The target is a non-heme chloroperoxidase from Flavobacteriaceae.

Target sequence: MIILAVPPDDLFKGMENGIKNDRAGFLKGFGSGFVNYEENKERISQAQLDYNFQIALDASPKGTLDCINAFGRTDLRDALKKIDVPTLFIHGDTDNIVPIEPSSKQGHSIVKDSKLEIIKDAPHGLYVTHKDEVNKILLDFIK

Starting minibinder sequence: GLTFEDAKKAFKDFEKENIDDDDESPRQQEYKNLFRIFEIAFDQIEKIPDKEKRDAAAEVVFADFMMEMFFLMLANS

All structures here are computed models of the binder with its target, and all outcomes are predictions drawn from them, not measurements.

## Round 1: Asp64Leu and Ala75Glu

What happens when Asp64Leu removes a negative charge from the binder's third helix and Ala75Glu adds one near its end?

Result: The pair makes no clear difference in silico and is dropped. Leu64 gives up aspartate's hydrogen bonds to the backbone of target Leu4 and Ala5, keeps touching target Ile3 and reaches target Leu76. Glu75 stays against target Phe34 but loses Phe30. The separate effects of the edits are unknown.

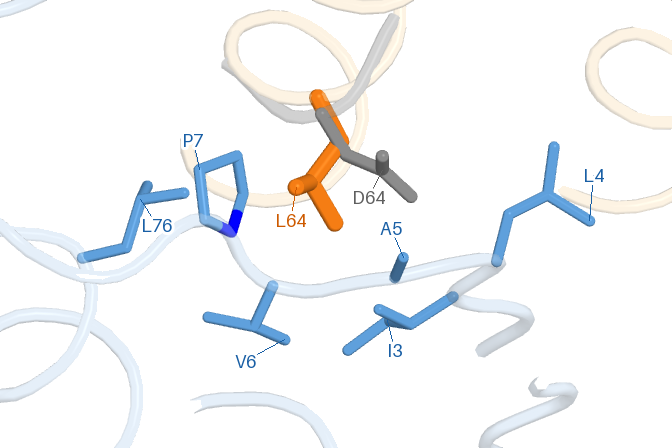
Asp64Leu, with the old side chain in gray, the new one in orange, and target residues including Ile3, Leu4, Ala5 and Leu76 in blue. Throughout, dashed lines are the polar contacts of just the one model drawn; the discussion ignores those that don't recur across predictions.

## Round 2: Arg27Asn and Ala41Leu

How does the binder fare with Arg27Asn and Ala41Leu, both in its second helix?

Result: It underperforms the starting design in silico by a wide margin, so neither edit stays. Asn27 trades arginine's contact with target Ile55 for one with Tyr51 and hydrogen bonds to target Gln48 and Asn52. Ala41 only grazes target Ile2, whereas leucine lies against Met1 and Ile2. Meanwhile, binder Asn33 loses its hydrogen bond to the backbone of target Tyr127, and binder Ile37 leaves target Leu4. The helix may be displaced, though this round cannot show by which edit.

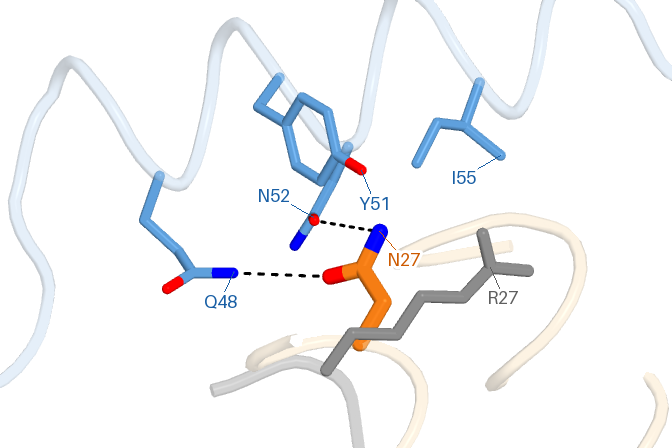
Arg27Asn with target Gln48, Tyr51, Asn52 and Ile55.

## Round 3: Glu30Asp

Does Glu30Asp, which shortens an acidic side chain in the second helix, matter?

Result: The edit is expected neither to help nor to hurt, and Glu30 remains. Both residues touch target Val128 and carry the same charge, so the local chemistry changes little.

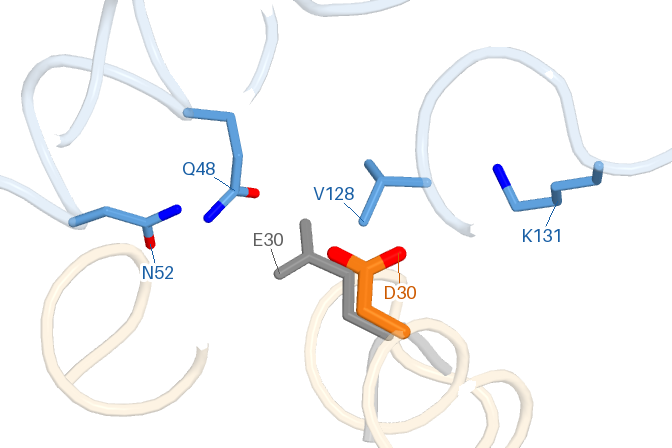
Glu30Asp with target Gln48, Asn52, Val128 and Lys131.

## Round 4: Glu68Tyr

What does an aromatic ring do in the third helix, introduced by Glu68Tyr?

Result: It is expected to hurt, and the starting design stands. Glu68 touches target Leu4 and hydrogen-bonds to target His124. Tyrosine keeps both neighbors but bonds to the histidine's backbone instead, and extends to target Tyr127. Binder Asn33 and Ile37 lose their contacts with Tyr127, suggesting that the new ring crowds them out.

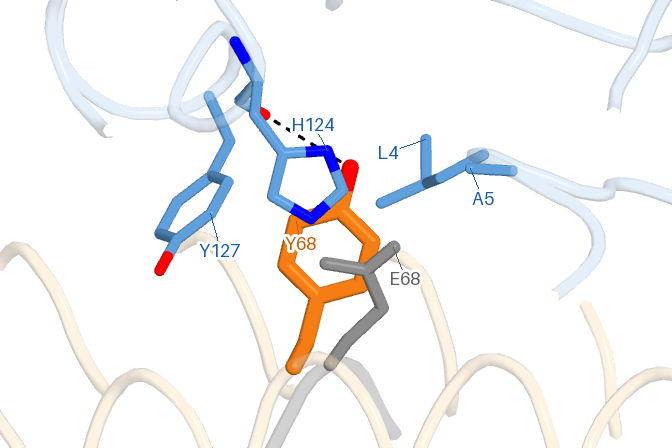
Glu68Tyr among target Leu4, Ala5, His124 and Tyr127.

## Round 5: Leu74Met

How does Leu74Met, late in the third helix, compare?

Result: The two designs are about level in silico, so leucine stays. Methionine preserves the contacts with target Leu27 and Phe30 and adds Phe26, while binder Asn33 loses its packing against target Tyr127. This nonpolar patch seems to accept either hydrophobic side chain.

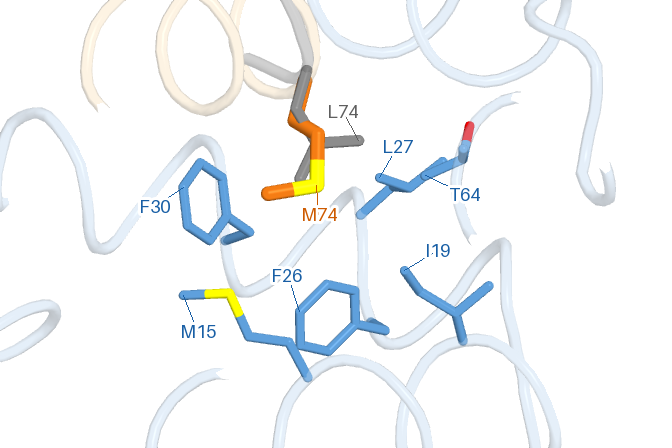
Leu74Met with target residues including Phe26, Leu27 and Phe30.

## Round 6: Arg27Gln

What follows when Arg27Gln replaces a positive charge in the second helix with a neutral amide?

Result: Predicted binding hardly moves, and the edit is set aside. Arginine rests against target Ile55, while glutamine meets target Tyr51, apparently an even exchange.

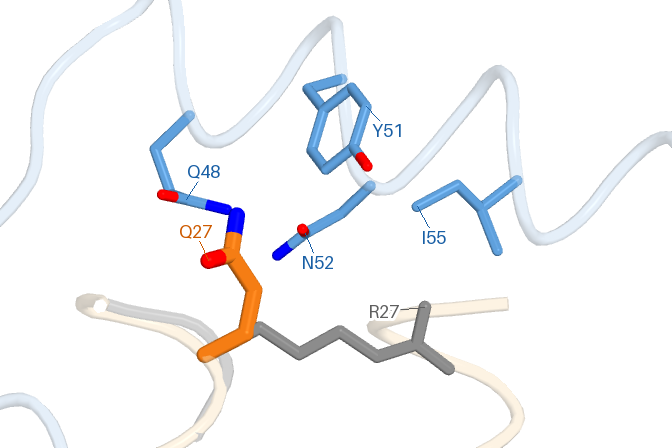
Arg27Gln beside target Gln48, Tyr51, Asn52 and Ile55.

## Round 7: Arg27Leu

And if the same position becomes hydrophobic, through Arg27Leu?

Result: This roughly matches the starting design in silico and is not kept. Leucine loses target Ile55 and finds no lasting partner, and binder Ala57 parts from target Ile83. The arginine's contact therefore seems to contribute little.

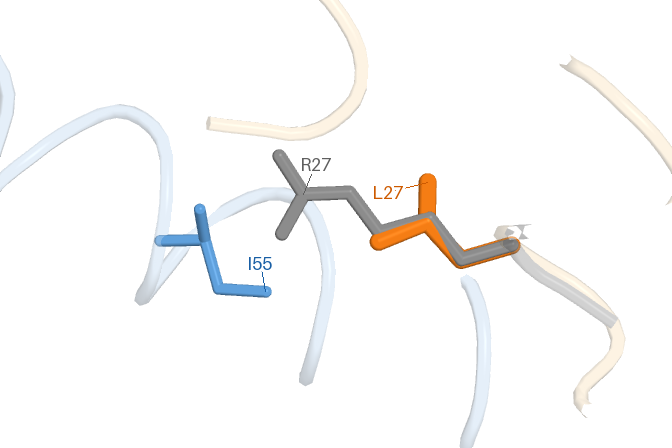
Arg27Leu with target Ile55.

## Round 8: Glu30Asn

What is the effect of Glu30Asn, which puts a short amide in the second helix?

Result: The variant outperforms the starting design in silico and becomes the best design so far. Asn30 touches target Val128, as glutamate does. Binder Ile37, Ala41 and Gln44 gain contacts with target Val134, Ile2 and Ile142, respectively, while losses include the salt bridge from binder Glu52 to target Lys82. Since the similarly sized aspartate makes no difference, a small, uncharged side chain may be what suits the nonpolar Val128.

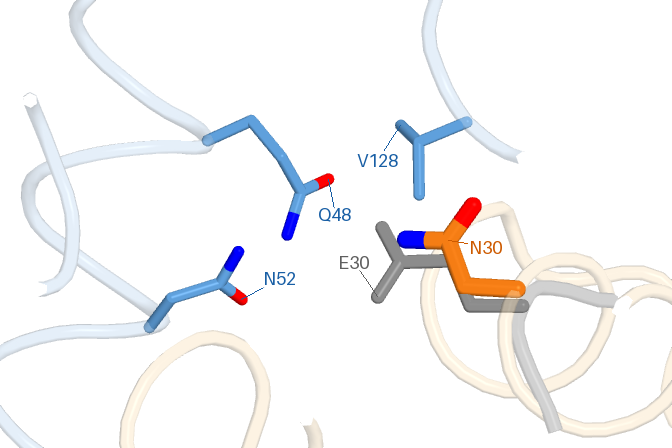
Glu30Asn with target Gln48, Asn52 and Val128.

## Round 9: Arg27Asn

With binder Asn30 in place, what does Arg27Asn do on its own?

Result: No real change is expected, so Arg27 stays. Asparagine again exchanges target Ile55 for hydrogen bonds to target Gln48 and Asn52. Such bonds may gain little because the same groups can also bond to water.

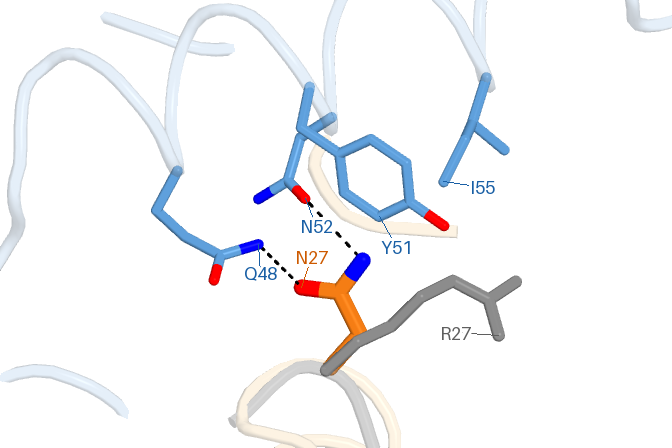
Arg27Asn alongside target Gln48, Tyr51, Asn52 and Ile55.

## Round 10: Ile40Leu

Does moving a side-chain branch in the second helix, with Ile40Leu, alter the prediction?

Result: The variant about ties the best design so far in silico and is dropped. The residue's contact shifts from target Ile2 to target Leu138, so one aliphatic partner replaces another.

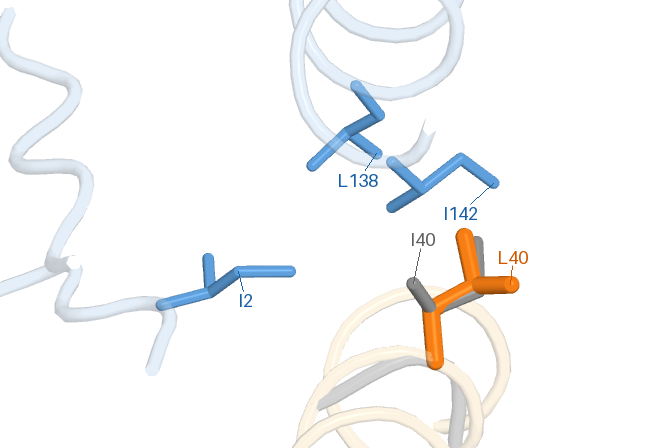
Ile40Leu with target Ile2, Leu138 and Ile142.

## Round 11: Lys53Arg and Phe71Ile

What comes of combining Lys53Arg and Phe71Ile in the binder's third helix?

Result: Together they are neutral in silico, and neither is carried forward. Arginine preserves lysine's salt bridge to target Asp84 and its contact with target Val85. The smaller Ile71 keeps target Phe30 and His124 and gains Phe34, but no longer reaches target Phe12, Met15 or Val98. The contacts do not explain why these losses cost so little.

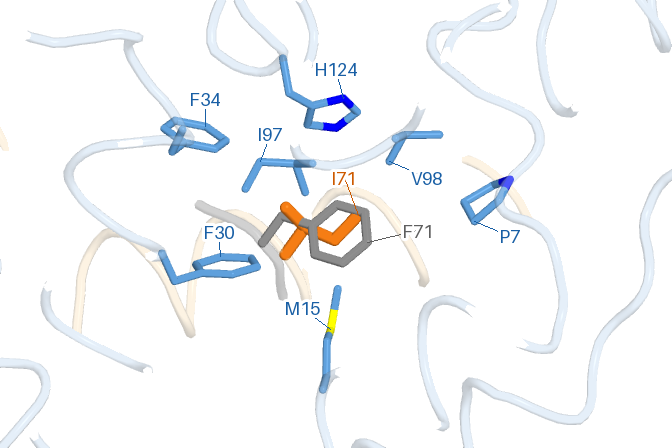
Binder edit Phe71Ile with target residues including Met15, Phe30, Phe34, Val98 and His124.

## Round 12: Ala41Leu

How does Ala41Leu behave as a single edit in the second helix?

Result: It underperforms the best design so far in silico, and alanine is retained. Leucine adds target Met1 to alanine's contact with target Ile2. However, binder Ile40 loses Ile2, and binder Ile37 loses target Leu4 and Val134. The extra bulk plausibly props its neighbors away from their partners.

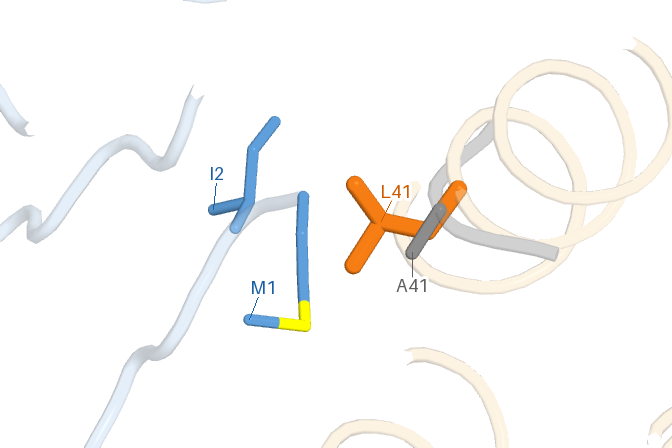
Ala41Leu beside target Met1 and Ile2.

## Round 13: Ala56Asn and Ala75Ser

What if two alanines in the third helix turn polar, through Ala56Asn and Ala75Ser?

Result: The pair is expected to help, and both edits join Asn30 in the best design so far. Position 56 remains at the fringe, now brushing target Lys82 as well as Ile83. Ser75 keeps alanine's contacts with target Phe30 and Phe34. Next door, binder Asn76 settles against target Asn52 and Ile55, and now hydrogen-bonds to Asn52 through its own backbone. A better-seated tail could explain the gain, but neither edit can be credited alone.

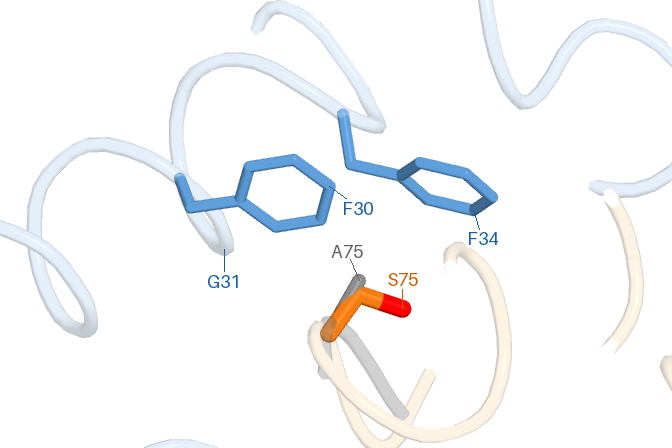
Ala75Ser with target Phe30, Gly31 and Phe34.

## Round 14: Glu68Val

How does the third helix take a short, branched side chain from Glu68Val?

Result: In silico the edit underperforms, so Glu68 stays. Valine keeps target Leu4 and touches target Tyr127, but loses both the contact and the hydrogen bond with target His124. Tyrosine also forfeits the bond to that histidine's side chain, which suggests that this polar pairing is what favors glutamate.

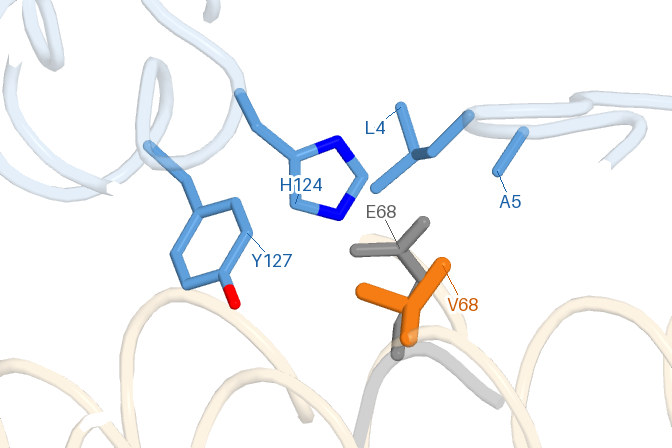
Glu68Val among target Leu4, Ala5, His124 and Tyr127.

## Round 15: Leu72Asn

What happens when Leu72Asn swaps a hydrophobic side chain in the third helix for a polar one of similar shape?

Result: The new design outperforms its parent in silico and takes over as the best design so far. Leucine lies against target Phe34 and Tyr127, whereas asparagine gives up that packing and hydrogen-bonds to Tyr127. With no other contacts changing, the likely benefit is a polar partner for the tyrosine's hydroxyl group.

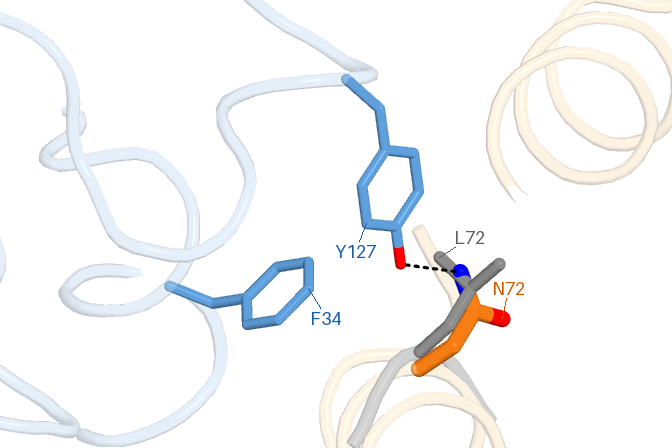
Leu72Asn with target Phe34 and Tyr127.

## Round 16: Ala41Leu

Now that the third helix has changed, how does Ala41Leu fare in the second?

Result: It is expected to hurt badly and is rejected. Leucine again reaches target Met1 as well as Ile2, while binder Ile40 loses Ile2. In every design carrying this edit, binder Ile37 separates from target Leu4, supporting the idea that the helix needs a small residue here to sit close.

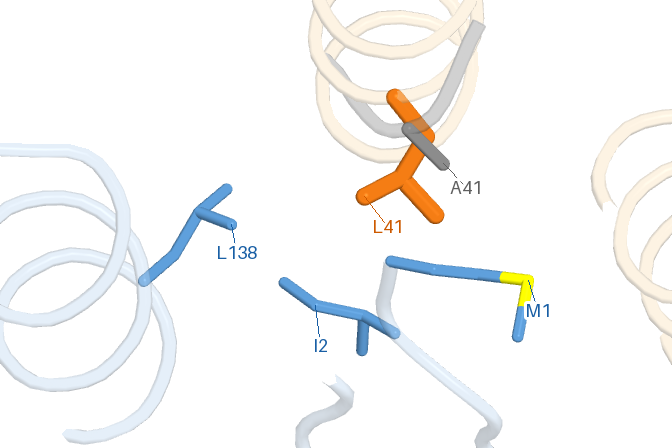
Ala41Leu with target Met1, Ile2 and Leu138.

## Round 17: Asn30Tyr

What does Asn30Tyr, a much larger uncharged side chain, do in the second helix?

Result: Tyrosine underperforms asparagine in silico, so Asn30 remains. Both touch target Val128. Elsewhere, binder Ile40 loses target Leu138, while binder Pro26 and Val60 gain target Gln48 and Leu80, respectively. These shifts offer no clear explanation, but lacking a charge is apparently not enough at this position.

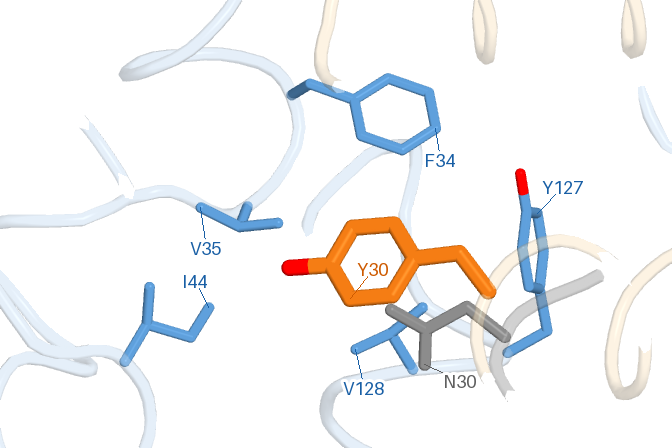
Asn30Tyr with target Phe34, Val35, Ile44, Tyr127 and Val128.

## The overall best design

The best design carries Glu30Asn, Ala56Asn, Leu72Asn and Ala75Ser. It far outperforms the starting design in silico, and its interface is predicted with confidence.

Final sequence: GLTFEDAKKAFKDFEKENIDDDDESPRQQNYKNLFRIFEIAFDQIEKIPDKEKRDNAAEVVFADFMMEMFFNMLSNS

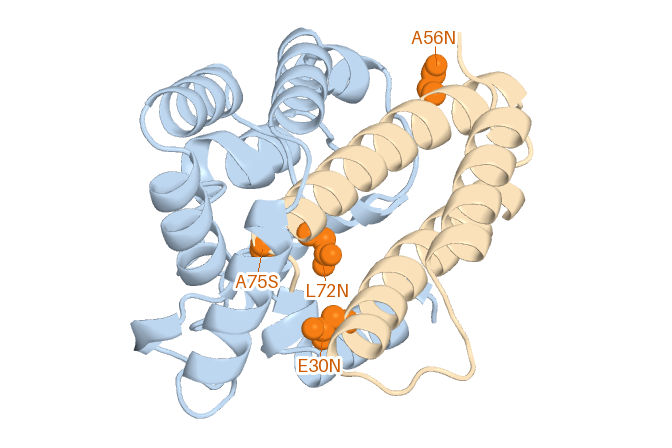
The final complex, with the target in pale blue, the binder in pale orange and the side chains that differ from the start as orange spheres.

## What this target wants from a binder

The predictions favor a largely hydrophobic face on the binder's third helix. Binder Val60 meets target Met1, Ile3, Ala79 and Ile83, while binder Met67, Phe70, Phe71 and Leu74 cover a surface that includes target Phe12, Met15, Leu27, Phe30 and the target's own Phe71. On the second helix, nonpolar Ile37 and Ile40 between them engage target Ile2, Leu4, Val134 and Leu138.

Around this face, the models prefer particular polar side chains: glutamate at binder position 68 for target His124, asparagine at 72 for target Tyr127, and a small, neutral asparagine at 30 beside target Val128. Binder Asn56 and Ser75 are supported only as a pair. Binder Lys53 forms a salt bridge with target Asp84, and binder Asp64 bonds to the target's backbone, although a double edit that removes Asp64 is tolerated.

The predictions argue against leucine in place of the binder's small Ala41, tyrosine at 30, and tyrosine or valine at 68. They are indifferent to the single edits tried at 27, 40 and 74. A larger side chain can gain contacts while its neighbors lose theirs, so each edit is best judged across the whole modeled interface.